# Fitting a nanobody to a basic surface of ribosomal protein eL31

How does a binder grip a surface rich in lysine and arginine? These side chains are flexible and their charged tips favor water, although their stems are hydrocarbon. The site considered here, on large ribosomal subunit protein eL31 from Percomorphaceae, mixes them with nonpolar residues across helix, strand and loop.

Target sequence: MAPTKKGEKKKGRSAINEVVTREYTINVHKRIHGVGFKKRAPRAIKEIRKFAVKEMGTPDVRIDTRLNKAVWSKGVRNVPYRIRVRLSRKRNEDEDSPNKLYTLVTYVPVTTCKGLQTVNVDEN

Starting nanobody (VHH, 119 residues): EVQLVESGGGVVQPGGSLRLSCAASGSMEIFLGLYWYRQAAGIERELIATIIGETHTNYVDSVKGRFTISRDNSENTMYLQMNSLRAEDTGLYYCAAVDVYPYGAVTYWGQGTLVTVSS

Modelled complex:
Amino acid sequence: MAPTKKGEKKKGRSAINEVVTREYTINVHKRIHGVGFKKRAPRAIKEIRKFAVKEMGTPDVRIDTRLNKAVWSKGVRNVPYRIRVRLSRKRNEDEDSPNKLYTLVTYVPVTTCKGLQTVNVDEN
Amino acid sequence: EVQLVESGGGVVQPGGSLRLSCAASGSMEIFLGLYWYRQAAGIERELIATIIGETHTNYVDSVKGRFTISRDNSENTMYLQMNSLRAEDTGLYYCAAVDVYPYGAVTYWGQGTLVTVSS
Repeated sequence: MAPTKKGEKKKGRSAINEVVTREYTINVHKRIHGVGFKKRAPRAIKEIRKFAVKEMGTPDVRIDTRLNKAVWSKGVRNVPYRIRVRLSRKRNEDEDSPNKLYTLVTYVPVTTCKGLQTVNVDEN
Repeated sequence: EVQLVESGGGVVQPGGSLRLSCAASGSMEIFLGLYWYRQAAGIERELIATIIGETHTNYVDSVKGRFTISRDNSENTMYLQMNSLRAEDTGLYYCAAVDVYPYGAVTYWGQGTLVTVSS
């Protein structure tokens, strides 16, 4: 079964305990405004984590390696202006963890972020 | 090094109220998010309320309208005001806090305070 994007043009809300996946465009440039260019890539990653905590509500946020590479790909100062990401609130299979859920942030490679809206994604 | 300590749990009748407190050993202002979880016997610990920043709150449906999460940075304390308590609210209540940095997020946990709702 192919993945299906449900096309809602405005941000939907979910119950904080539900498994859900959404795609977002993050304006990285706005979030690192005023940051010295030698610190931009680390700050961009921090801002992406903050975005994920705010949008998904889980304290456990994990950045996929491909996203990390995309942010750092042109060095510490040349971060992407906008980046398309997928935030997935998932059930934690680690029985020792007190966190029932975590958020995985993955990279969505696109040719342009222009016109892309926040959408729910059905991951099968 | 930051420690969180819950207090305010106890026994209460259905329909009653309790206020839980979560005191931080250091400055609470550093935390991006603060959380209340609960765990009933035989059930996984569940997130029930969040406060992100100073005013961004969210709740599970089963407590929405009855519970209010708040923070007081001057007292380094987070609260959970619980009203209209029901038997199913019985459980061990944990507070948690998250701090975020480029290489990860760190979650701090309290030890829990017991709430029992019974006649």

Every structure here is predicted, and each verdict on binding is computed from those models rather than measured. Numbering runs sequentially along each chain and follows no antibody scheme. Each variant makes one swap in the reference, the best design so far, and is compared with it.

## T50D

Q: What happens when the binder's T50, in CDR2, becomes aspartate?

A: T50D ranks far lower, and the starting design remains the reference. Threonine only grazes target I16 and G57, and with aspartate the binder cannot be placed reliably. An acid might seem suited to a basic target, but these neighbors offer no positive charge. The cost of shielding an unpaired carboxylate from water is a plausible cause.

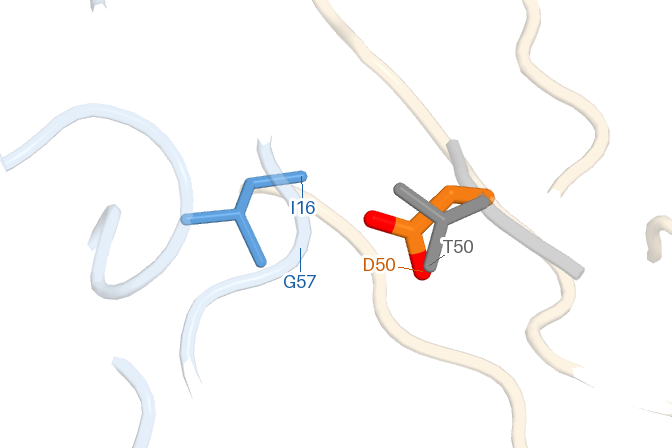
T50D beside target I16 and G57, with the old side chain gray, the new one orange and target residues blue. The close-ups each come from a single predicted structure, whose polar contacts are dashed; a bond that most other predictions lack is treated as absent in the text.

## Y35F

Q: How does the binder respond when Y35, in CDR1, becomes phenylalanine?

A: Y35F ranks about level and is not kept. Tyrosine rests on target P59, while phenylalanine touches both P59 and T58. The ring seems to do the work here, with little help from the hydroxyl.

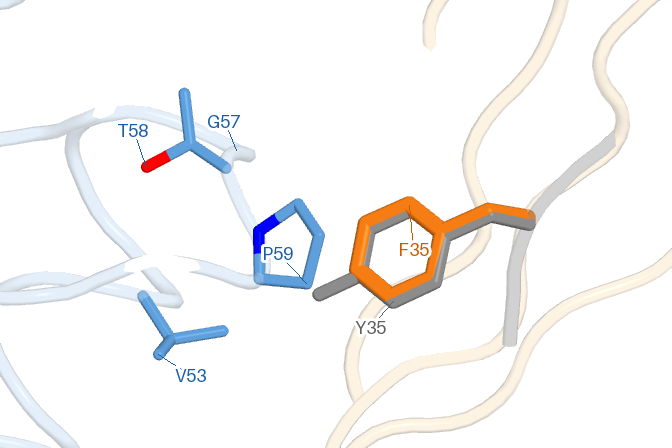
Y35F with target V53, G57, T58 and P59.

## T107I

Q: What does isoleucine do in place of the binder's T107, in CDR3?

A: T107I outperforms the reference in silico and is carried forward. Threonine scarcely reaches target P59 and N99, whereas isoleucine sits against P59 and D60. Both side chains branch near the backbone, but isoleucine is longer and wholly nonpolar, which probably suits the proline ring.

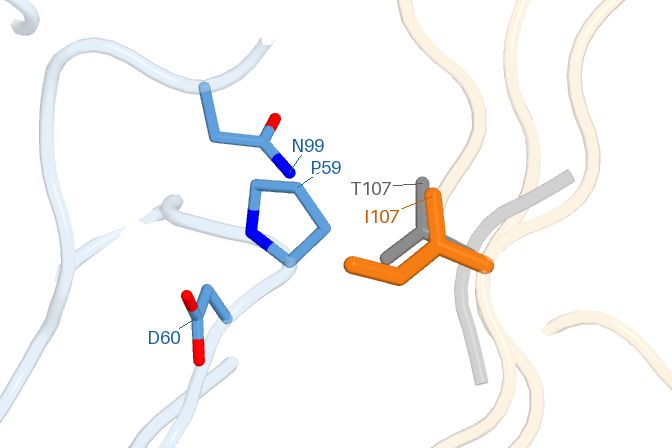
T107I with target P59, D60 and N99.

## L32Y

Q: How does tyrosine compare with the binder's L32, in CDR1?

A: L32Y is predicted to improve binding and joins T107I in the reference. Leucine contacts target K50, V53 and K54. Tyrosine keeps the first two, and binder H56 takes up K54. Two hydrogen bonds disappear, from binder Y37 to target N99 and from the binder's P102 backbone to target R49. A broad ring may cover the lysine stem and valine well, but the contacts alone do not explain the gain.

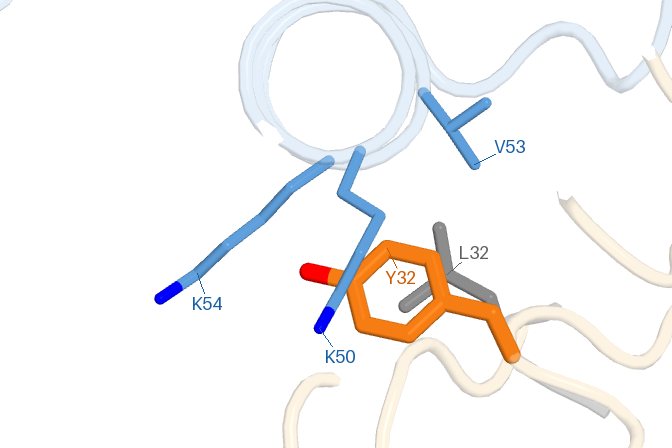
L32Y with target K50, V53 and K54.

## Y32G

Q: What follows when the binder's Y32 becomes glycine?

A: Y32G underperforms badly in silico, so tyrosine stays. The ring that lies against target K50 and V53 is gone, and no dependable pose emerges. Lost packing and a more flexible CDR1 could both contribute.

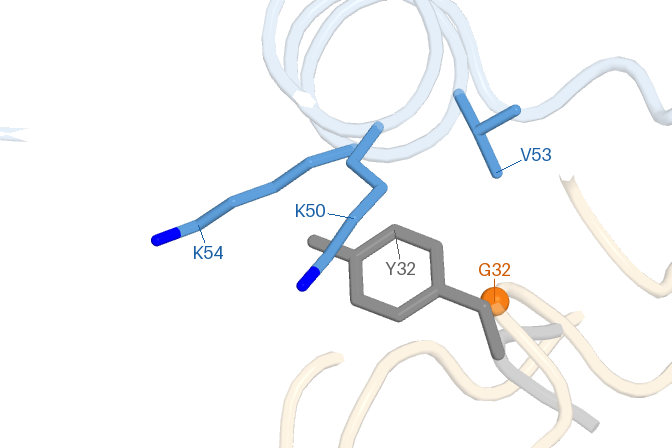
Y32G with target K50, V53 and K54.

## P102T

Q: What if threonine replaces the binder's P102, in CDR3?

A: P102T ranks lower and is dropped. Proline lies against target P42 and K46, while threonine finds no lasting contact. Binder Y101 gains a backbone hydrogen bond to target K46 and packing against K50, but binder V100 leaves target R49. The new contacts apparently fail to repay the losses.

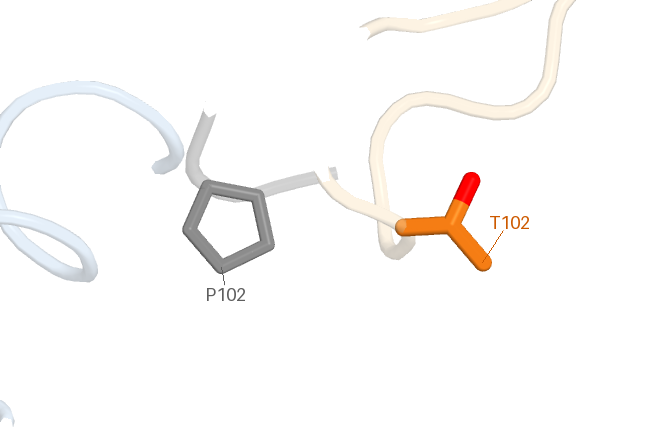
P102T, with the old binder laid onto the new pose and no target residue near enough to draw.

## N58P

Q: How does proline fare at the binder's N58, in CDR2?

A: N58P is predicted to impair binding severely, and asparagine is retained. The binder shifts on the target, and position 58 meets target P98 instead of I16. Proline restricts the backbone and lacks an amide hydrogen, so it may distort this segment.

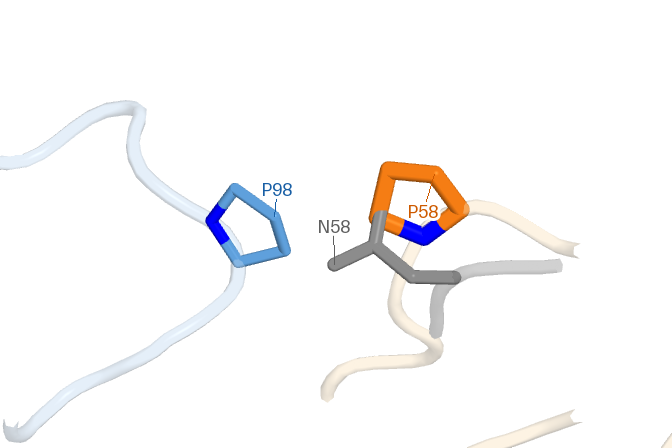
N58P with target P98, the old binder laid onto the new pose.

## G104P

Q: What comes of swapping the binder's G104, in CDR3, for proline?

A: G104P underperforms in silico, leaving the reference unchanged. Glycine brushes target R49, and proline holds no consistent contact. Binder V100 trades packing on R49 for a backbone hydrogen bond, while binder P102 loses target P42 and K46. Glycine probably permits a bend that positions its neighbors.

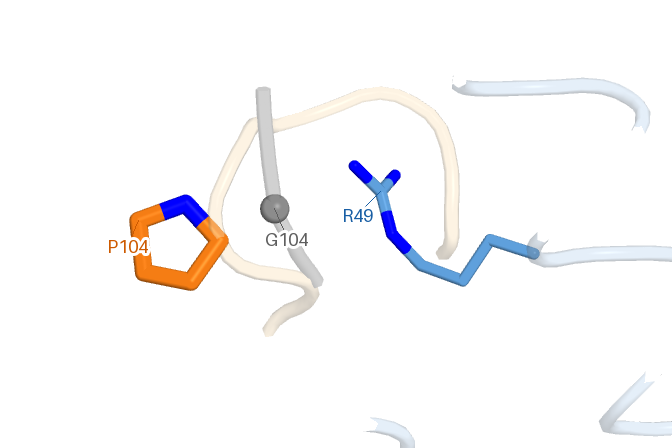
G104P with target R49.

## A105N

Q: What changes when the binder's A105, in CDR3, becomes asparagine?

A: A105N ranks higher, so the reference now carries T107I, L32Y and A105N. Alanine has no stable partner, whereas asparagine hydrogen-bonds to the backbone of target P59, presumably donating to its carbonyl. Binder V60 also gains contact with target I16, and the binder's P102 backbone regains its bond to target R49. The benefit may come from both the direct bond and these adjustments.

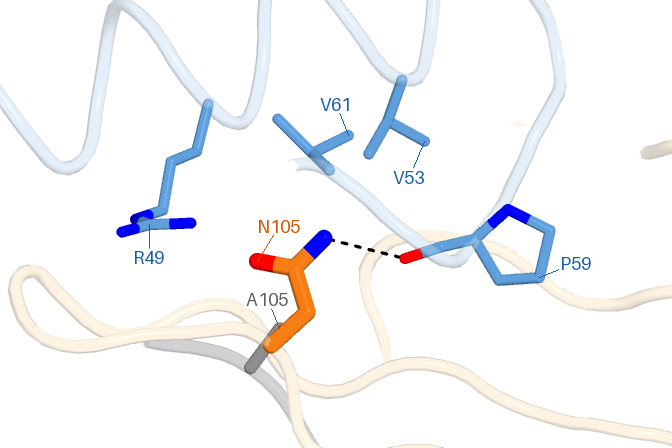
A105N with target R49, V53, P59 and V61.

## P102T alongside N105

Q: With N105 present, what does threonine do at the binder's P102?

A: This time P102T ranks far lower, and proline stays. Threonine keeps neither the packing on target P42 and K46 nor the backbone bond to R49. Binder V100 and Y101 lose their contacts with R49 too. The penalty may be larger because this reference has more to lose around that arginine.

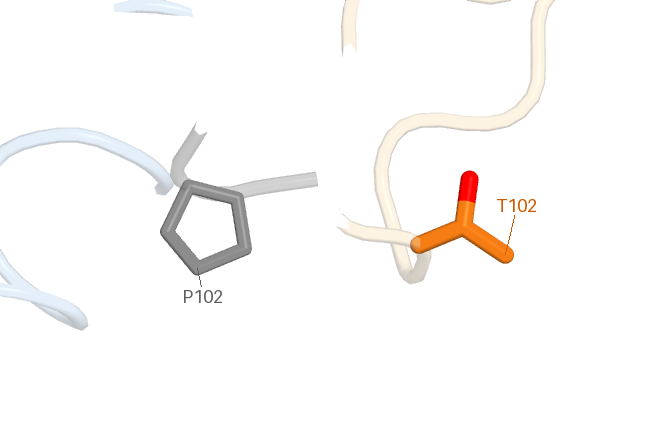
P102T, with the old binder superimposed on the new pose and no target residue within drawing range.

## Y101T

Q: What is the effect of threonine at the binder's Y101, in CDR3?

A: Y101T leaves predicted binding about the same and is not adopted. Either residue bonds to target R49 through its backbone, which suggests that the ring is dispensable. Binder P102 loses its own bond to R49 without evident cost.

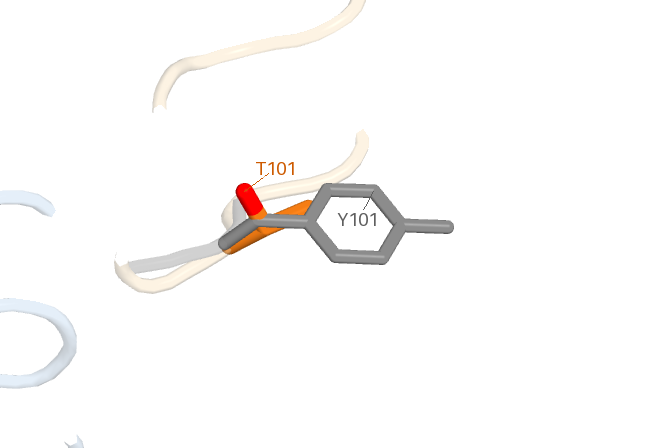
Y101T, with no target residue close enough to draw.

## I52V

Q: What happens when the binder's I52, in CDR2, is shortened to valine?

A: I52V ties with the reference in silico, and isoleucine remains. Both side chains touch target V53 and K54, so the extra carbon appears to add little.

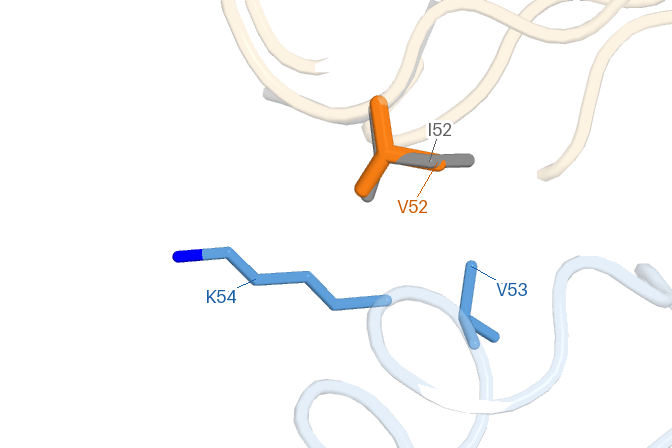
I52V with target V53 and K54.

## P102S

Q: How does serine behave at the binder's P102?

A: P102S is predicted to impair binding greatly and is set aside. Serine sustains none of proline's contacts with target P42, K46 and R49. Binder V100 also loses R49, the backbone bond of binder Y101 moves from R49 to K46, and binder Y32 picks up target K54. As with threonine, the loop seems to settle differently without the proline ring.

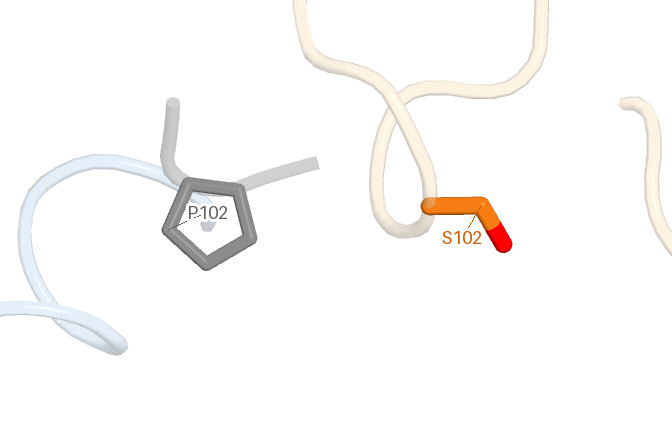
P102S, with the old binder laid onto the new pose and no target residue near enough to show.

## Y101S

Q: What about serine at the binder's Y101?

A: Y101S ranks about even, and the reference stands. The backbone bond to target R49 persists, although binder P102 loses its bond to R49 and binder V60 slips off target I16. Position 101 again seems to act mainly through its backbone.

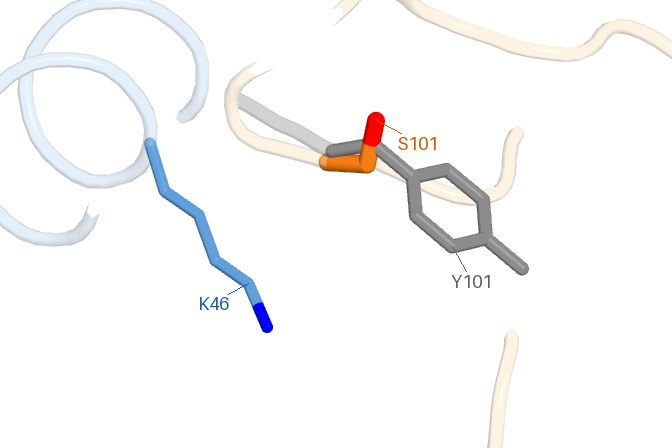
Y101S with target K46.

## I107V

Q: How does valine compare with the binder's I107?

A: I107V performs much the same in silico, so isoleucine is kept. Valine retains target P59 but gives up D60. Since valine is close in size to the original threonine, nonpolar character against P59 probably matters more than reach.

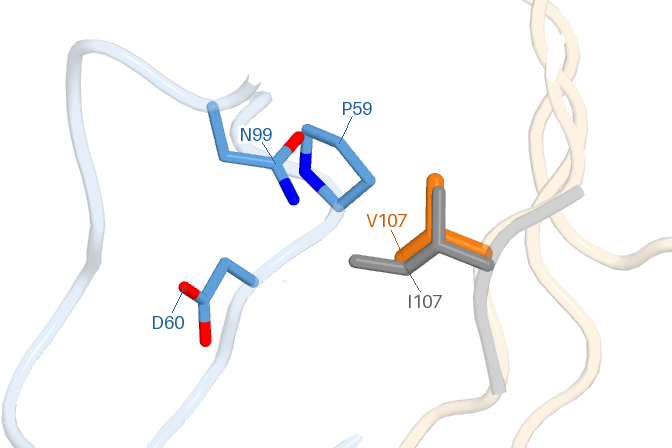
I107V with target P59, D60 and N99.

## P102I

Q: What does isoleucine do at the binder's P102?

A: P102I ranks far below the reference and is discarded. Where proline engages target P42, K46 and R49, isoleucine yields no trustworthy pose. Polar and nonpolar replacements both fall short, which points to proline's shape and backbone constraint.

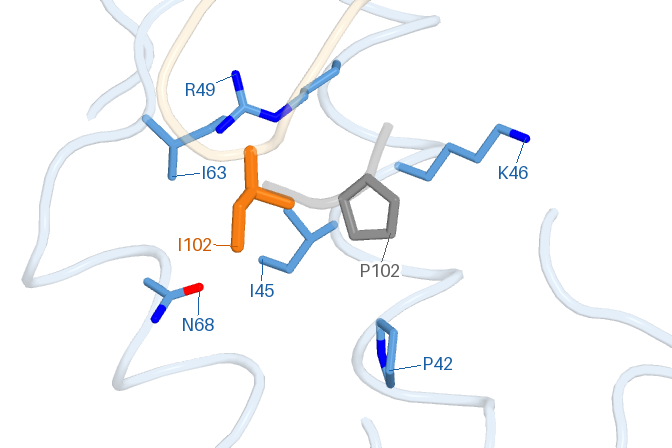
P102I laid onto the earlier design's pose, with target P42, I45, K46, R49, I63 and N68.

## Y59R

Q: What if the binder's Y59, in CDR2, becomes arginine?

A: Y59R has little effect on predicted binding and is not carried forward. Both residues merely skim target I16, so the added charge can probably stay in water.

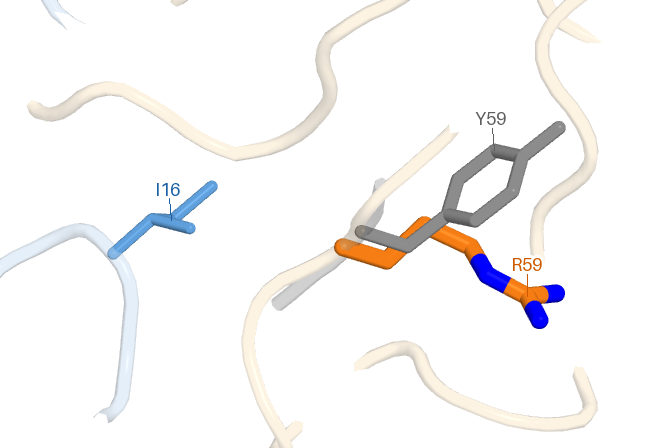
Y59R with target I16.

## Y59M

Q: How does methionine fare at the binder's Y59?

A: Y59M ranks on a par with the reference, which keeps tyrosine. Contact with target I16 is marginal before and after. Aromatic, charged and aliphatic side chains fare alike here, as expected at the rim of an interface.

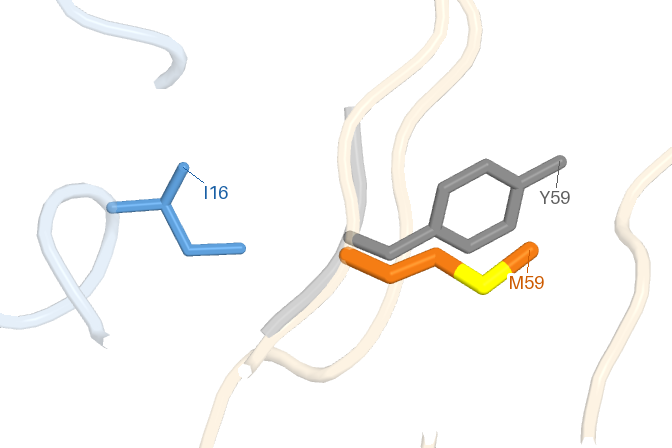
Y59M with target I16.

## The resulting design

The best design combines L32Y, A105N and T107I, and it ranks far higher than the start.

Final sequence: EVQLVESGGGVVQPGGSLRLSCAASGSMEIFYGLYWYRQAAGIERELIATIIGETHTNYVDSVKGRFTISRDNSENTMYLQMNSLRAEDTGLYYCAAVDVYPYGNVIYWGQGTLVTVSS

Its interface is modelled with confidence and extends into the framework. Binder L47 touches target I16 and makes a backbone hydrogen bond to N17, binder V60 meets target S14 and I16, and binder W109 rests on target P98. Binder E44 forms a salt bridge with target R91 and lies against K100. No swap tests these framework positions.

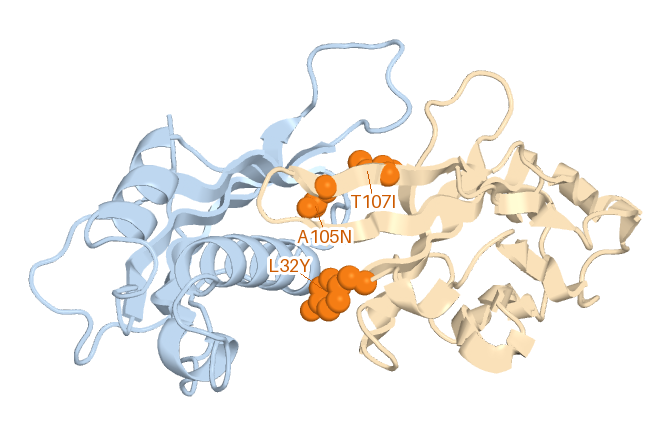
The final complex, with the target pale blue, the binder pale orange and side chains that differ from the start as orange spheres.

## What this target wants

The predictions favor mostly nonpolar packing and hydrogen bonds involving backbone atoms, despite the site's positive charge. Along the target helix, they favor tyrosine at binder position 32 against target K50 and V53, isoleucine or valine at 52 against V53 and K54, and proline at 102 against P42 and K46. Glycine at binder position 104 appears to help CDR3 settle around target R49.

Around target P59, the models prefer an aromatic ring at binder position 35, a branched nonpolar side chain at 107, and asparagine at 105 to bond with the target backbone. Binder positions 59 and 101 tolerate each replacement tried.

On the binder, the predictions argue against aspartate at 50, glycine at 32, proline at 58 or 104, and replacing the proline at 102.